Nanobody variants against a MazG domain protein

The binder covers a largely helical surface of its target, a MazG nucleotide pyrophosphohydrolase domain-containing protein from Clostridiaceae. This surface mixes charged and hydrophobic side chains and extends onto a neighbouring loop. All structures and binding outcomes here are computed, and none has been measured.

Target sequence: MGIKDLVKDAHNNAKNHGFWEDWERIEQLENMAINISKDGEKQVKIDKCNAIATRLMLIVSEVSEALEGIRKDNIDNFKEELADIVIRVADLAGGLDINLEKQIKNKMDKNKYRPYKHGKTF

Starting nanobody: DVQLVESGGGLVQPGGSLRLSCAASGRTSSIYKMGWFRQAPGKEREFIGAIRRFSGKTYYALSEKGRFTISRDNSKNTLYLQMNSLRPEDTAVYYCAAAVNILKTDRFYAYWGQGTLVTVSS

Predicted structure:
């Protein structure tokens, strides 16, 4: 499975289960809001920021569960939580129309030319 | 620094068809969606539809669904609007617009073309 397919499949599954209805309502308002007030434009931005922040915190919750898997010596649970982290990141990228594969490739190319440890201890 | 140039406007008879083009240049990699709007004399500018850059997902205003189709050529940074079954009330200046920041604070569509006039008349 390629990264583009992962992003598409993860997001479609989340959308089909209703996890993006808040975002889709915001998008409809954004597309039609050419004459909305300044306060309305600010509220749309706040709503978008909150929707993204919520999804970021759900990713953090999976990271915490992965840590507990290691702490409890449950490697199968740890492996499952790593998959959950990746799936949630892919879903978020799909929802925001981010070309995640390109972003990863660009970052990995930049990383090839880093100085040793970024000039830092880690 | 996105520049948008519309073309393809003109005079067309009722029931006819017309295809508008919008060429994007400059920092086009920052675009996350592009849209079509129109403004008839004495009326507010209204949303026709939009397309996401990466996924190609389209959105249409309910009033225009079925007669107008938005598409793009990814390799040429060109947005199209196919208009069918044209009516005199479709007479307007048609604008292409681009959004470059999903969290935009000032305006949802930051860049606008100069517009192309479509006249539907016998």
């Amino acid at each position: 499975m390629g990264i583009k397919d992962l992003v598409k499949d993860a997001h479609n599954n989340a959308k089909n289960h209703g996890f993006w209805e808040d975002w889709e309502r915001i998008e409809q308002l954004e597309n039609m809001a050419i004459n909305i007030s300044k306060d309305g434009e600010k509220q749309v931005k706040i709503d978008k920021c909150n929707a993204i922040a919520t999804r970021l915190m759900l990713i953090v919750s999976e990271v915490s569960e992965a840590l507990e898997g290691i702490r409890k010596d449950n490697i199968d649970n740890f492996k499952e939580e790593l998959a959950d982290i990746v799936i949630r990141v892919a879903d978020l990228a799909g929802g925001l129309d981010i070309n995640l594969e390109k972003q990863i490739k660009n970052k990995m190319d930049k990383n090839k030319y880093r100085p040793y440890k970024h000039g830092k201890t880690f | 620094d996105v520049q948008l140039v519309e073309s393809g406007g003109g005079l067309v008879q009722p029931g006819g068809s017309l295809r508008l083009s919008c060429a994007a240049s400059g920092r086009t990699s920052s675009i996350y969606k592009m849209g079509w709007f129109r403004q008839a004399p004495g009326k507010e500018r209204e949303f026709i539809g939009a397309i996401r850059r990466f996924s190609g997902k389209t959105y249409y205003a309910l009033s225009e669904k079925g007669r107008f189709t938005i598409s793009r050529d990814n390799s040429k940074n060109t947005l199209y609007l196919q208009m069918n079954s044209l009516r005199p009330e479709d007479t307007a200046v048609y604008y292409c617009a681009a959004a470059v920041n999903i969290l935009k604070t000032d305006r949802f569509y930051a860049y606008w073309g100069q517009g192309t006039l479509v006249t539907v008349s016998s």

Numbering is sequential along each chain, with no antibody scheme. At the start, the binder's CDR2 loop meets target D97 to N99, CDR3 reaches target W23 and K48, and the framework rests against target I34. Each round makes its substitutions in the best design so far, and only improvements carry forward.

Is predicted binding worse or better with R53N and I102Q? Neither: it is about the same, so the starting design stays. Binder N53 keeps the backbone hydrogen bond to target D97. Binder Q102 gives up packing against target W23 and L96 and a backbone bond to K48, but gains a hydrogen bond to the L96 backbone, which may partly compensate.

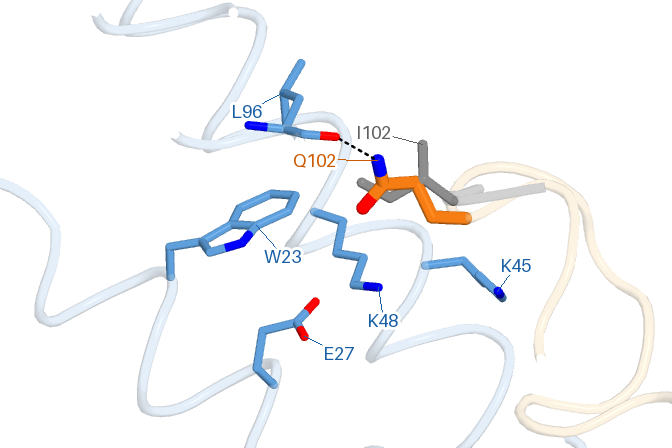
I102Q is shown near target W23, K48 and L96, with the old side chain gray, the new one orange and the target's residues blue. Dashes in these pictures mark polar contacts in a single prediction; only those that persist from model to model count as bonds in the text.

Would R52Y and K104G compromise the binder's hold? Unlikely: the hold is predicted to tighten, and both carry forward. Binder R52 forms a salt bridge with target E27, whereas Y52 hydrogen-bonds to E27 and packs against it, still touching target D97. Tyrosine may suit this spot by offering both a hydroxyl and a flat ring. Binder G104 grazes target E30, where K104 has no steady contact, and neither substitution can be credited alone.

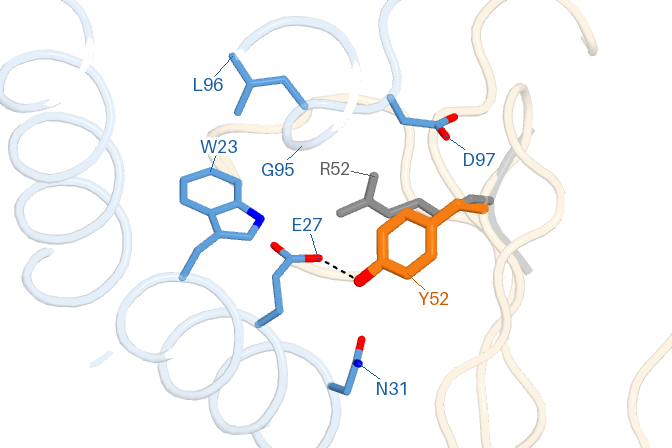
R52Y is shown with target W23, E27 and D97.

Is the binder worse after F54T and S55N than the best design so far? Yes, its predicted binding is far worse. Binder N55 preserves the hydrogen bonds to target D97. However, F54 lies against target K4, D97, I98 and N99, while the smaller T54 reaches only D97. That lost packing is a plausible cause, though the pair is not separated.

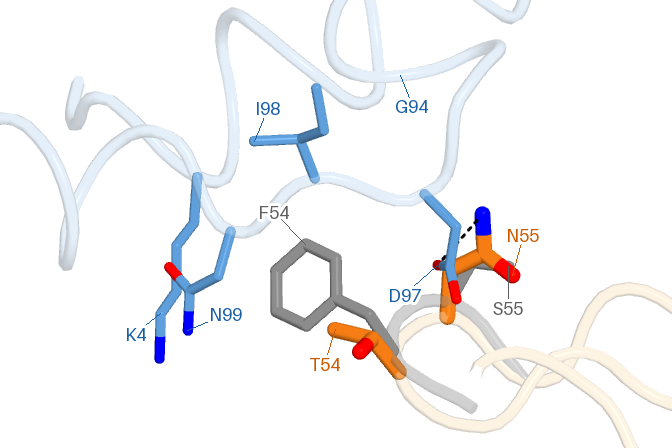
F54T and S55N are shown with target K4 and D97 to N99.

Is complex formation favoured or disfavoured by Y32K? Disfavoured, according to the prediction. In the best design so far, binder Y32 hydrogen-bonds to target E27, while K32 only brushes target D97. A positive charge near acidic residues apparently does not replace a well-placed hydrogen bond.

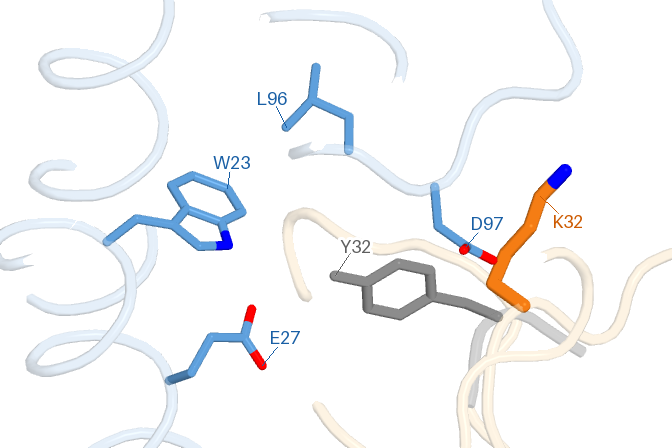
Y32K is shown with target W23, E27, L96 and D97.

What is the likely effect of D106T? No real change in binding is predicted, and D106 stays. Either binder side chain makes only glancing contact with target E41, so there seems little to gain or lose.

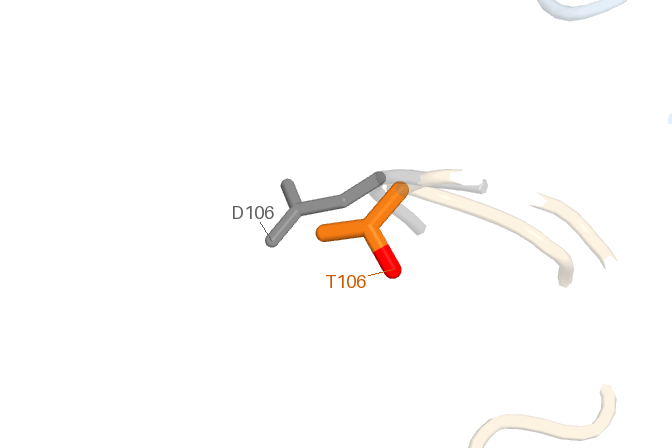
D106T is shown with no target residue close enough to draw.

Is modelled binding worse or better with K33Q and R53W? Better, and both are kept. Binder Q33 gives up salt bridges to target E27 and E30 and a hydrogen bond to N31, but also removes a positive charge near target K48. Binder W53 makes a backbone hydrogen bond to target D97, which R53 by now scarcely touches, and binder Y52 gains a bond to target W23. Reduced repulsion and a better-seated CDR2 may outweigh the losses, but each substitution's share is unknown.

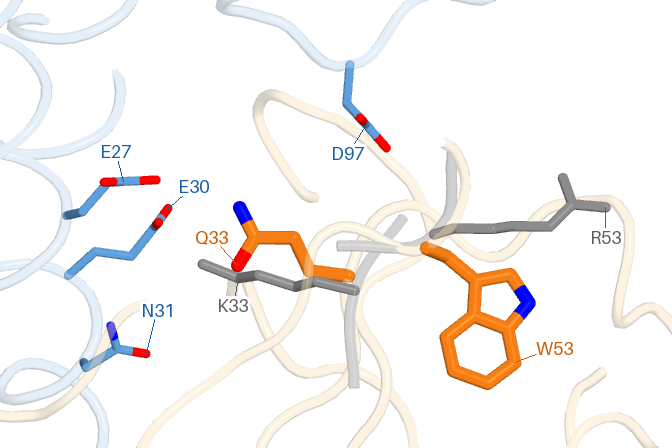
K33Q and R53W are shown with target E27, E30, N31 and D97.

Would Y59L and I102V compromise the hold on the target? Yes, it is expected to weaken. Binder Y59 rests against target E27 and hydrogen-bonds to N31, whereas L59 hardly reaches N31. The shorter V102 keeps target W23 and K48 but loses L96. Both substitutions remove contacts, so either could contribute.

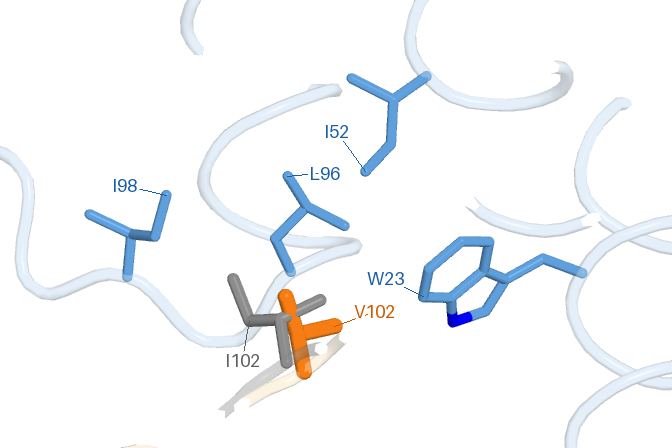
I102V is shown with target W23, I52, L96 and I98.

Does F54N alone make a worse binder than the best design so far? Yes, a far worse one in the prediction. Binder F54 lies across target D97, I98 and N99, while the variant cannot be placed reliably on the target. Its contacts are therefore unknown, but this single substitution points to the importance of the phenyl ring.

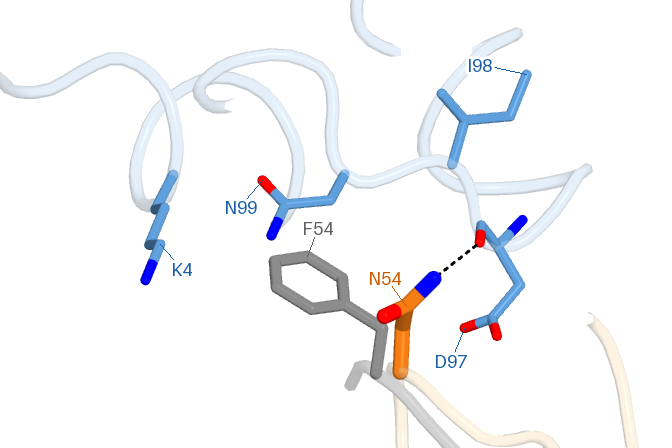
F54N is shown with target K4, D97, I98 and N99.

Is complex formation favoured or disfavoured when F54N comes with D106G? It is predicted to be disfavoured. Binder N54 keeps target D97 and N99 but loses the hydrophobic I98, and G106 loses a faint contact with target E41. The contacts do not establish why the setback is smaller than with F54N alone.

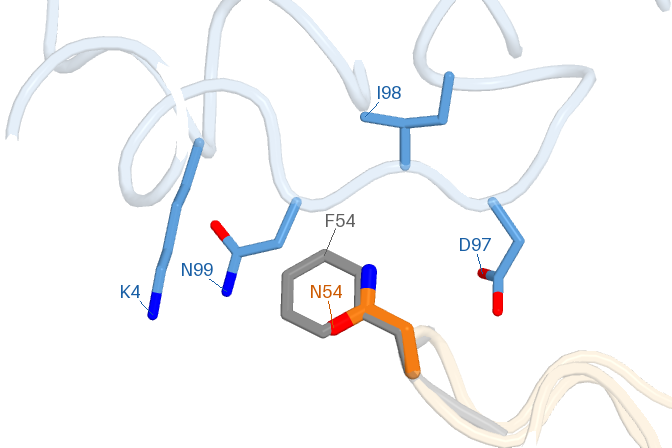
F54N is shown beside target K4 and the D97 to N99 loop.

What is the likely effect of F54K with D106H? A large loss in predicted binding. No reliable arrangement of the complex emerges, so new contacts cannot be read. A flexible, charged lysine is probably a poor replacement for the ring against target I98, though D106H may also contribute.

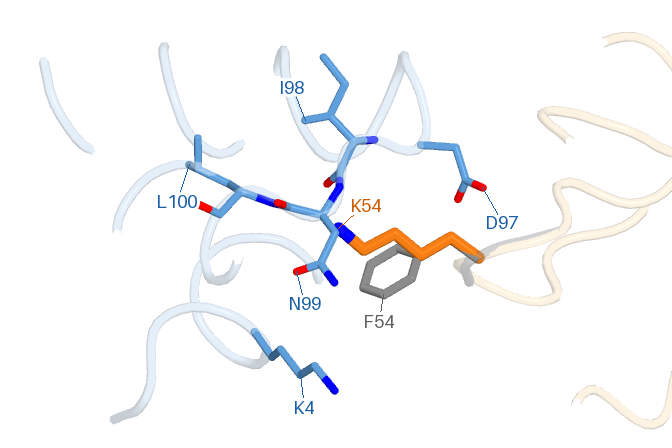
F54K is shown laid onto the earlier design's pose, near target K4 and D97 to L100.

Is computed binding worse or better with F54N and Y59F? Worse. Binder N54 again loses target I98. Binder F59 touches target N31 but lacks the hydroxyl to hydrogen-bond with it, and no longer packs against target E27. Backbone bonds from binder Y60 and L62 to target Q28 also disappear, although these losses leave unexplained why F54N alone suffers more.

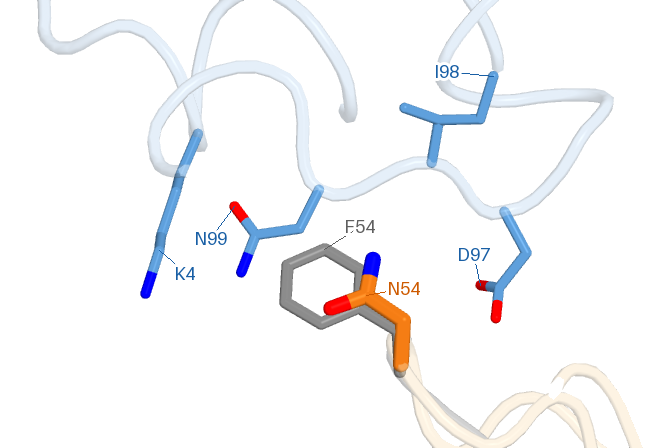
F54N is shown among target K4, D97, I98 and N99.

Would W53H compromise the binder's hold? Unlikely: the modelled hold tightens, and H53 carries forward. Both residues make a backbone hydrogen bond to target D97, so direct contacts do not explain the gain. Elsewhere, binder Y32 gains a hydrogen bond to the target L96 backbone, while binder Y52 loses packing against target E27. The smaller ring may let nearby loops settle differently.

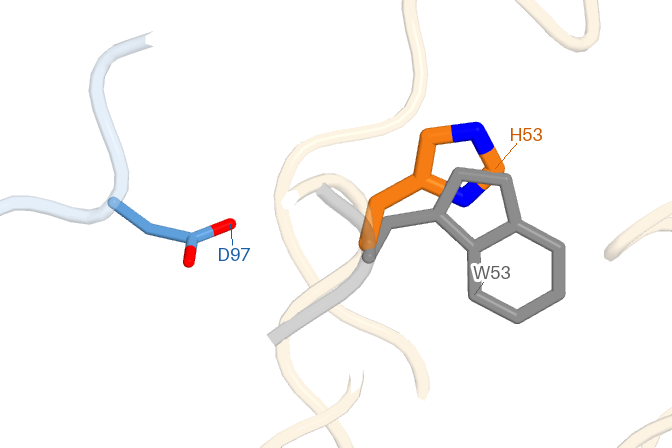
W53H is shown with target D97.

Is the binder worse after F54W and S55T than the best design so far? Yes, it is predicted to bind far worse. Both positions keep their hydrogen bonds to target D97, and W54 still covers target I98 and N99. It loses target K4, however, and binder K57 loses its bond to target H11. These modest changes only partly explain so large a drop, and extra bulk at either position may fit poorly.

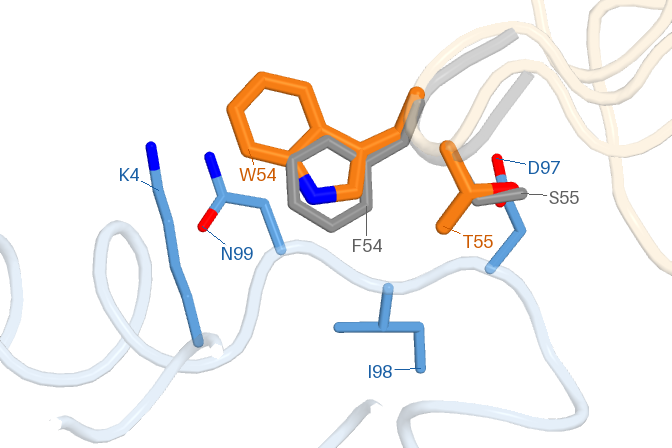
F54W and S55T are shown with target K4 and D97 to N99.

Is complex formation favoured or disfavoured by F54P and F108L? Strongly disfavoured, in the prediction. Binder F54 covers target K4 and the loop, and F108 rests on target E30, but the variant has no dependable placement for comparison. Proline removes the aromatic ring and constrains the backbone, either of which could disturb CDR2, while the role of F108L is not isolated.

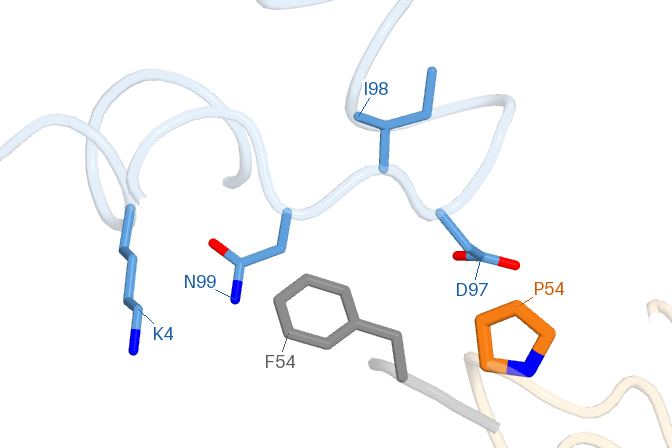
F54P is shown with target K4, D97, I98 and N99.

What is the likely effect of F54N with F108L? A large loss in binding is expected. Binder L108 still meets target E30, while N54 hydrogen-bonds to target D97 but loses all the packing of F54. Binder Y32 also loses target L96, and binder D106 comes near the like-charged target E41. Polar bonds at position 54 seem unable to replace the ring, though F108L may share the blame.

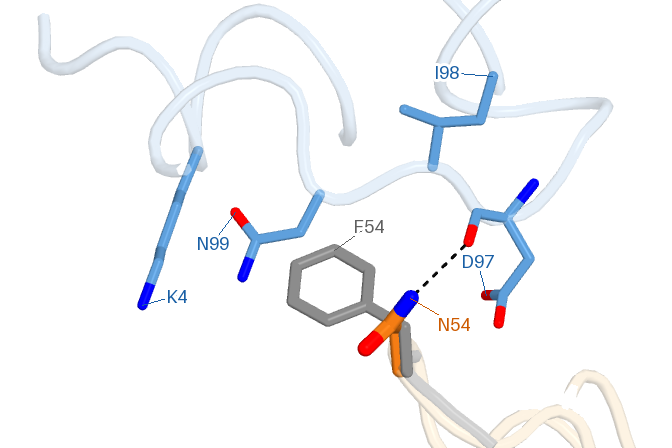
F54N is shown next to target K4 and D97 to N99.

The best design overall is the one produced by W53H. It differs from the start by K33Q, R52Y, R53H and K104G, ranks far above it in predicted binding, and has a confidently modelled interface.

Final nanobody: DVQLVESGGGLVQPGGSLRLSCAASGRTSSIYQMGWFRQAPGKEREFIGAIYHFSGKTYYALSEKGRFTISRDNSKNTLYLQMNSLRPEDTAVYYCAAAVNILGTDRFYAYWGQGTLVTVSS

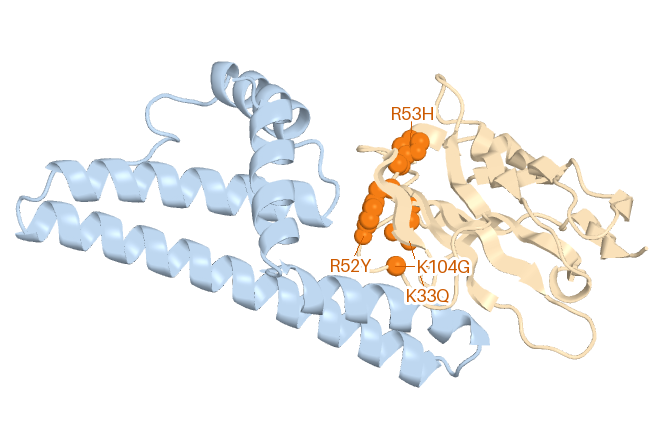
The whole final complex is shown with the target pale blue, the binder pale orange and the side chains that differ from the start as orange spheres.

The predictions favour a binder whose CDR2 fits closely against the target loop around D97. The clearest preference is phenylalanine at binder position 54, spanning target K4 and D97 to N99. Around it, they favour Y52 bonding to target W23 and E27, histidine over tryptophan at 53, and a retained S55 bonding to target D97. Neutral Q33 and small G104 belong to the favoured combination, although, like Y52, each is tested only in a pair.

The favoured design also keeps hydrogen-bonding tyrosines at binder positions 32 and 59, and hydrophobic I102 against target W23, L96 and I98. Binder F37, R45 and W112 cover target I34, and binder R107 forms a salt bridge with target E41, though no round varies these. The predictions argue against lysine at binder position 32, against shrinking 59 and 102 together and, above all, against replacing F54, since every variant that does so fares worse.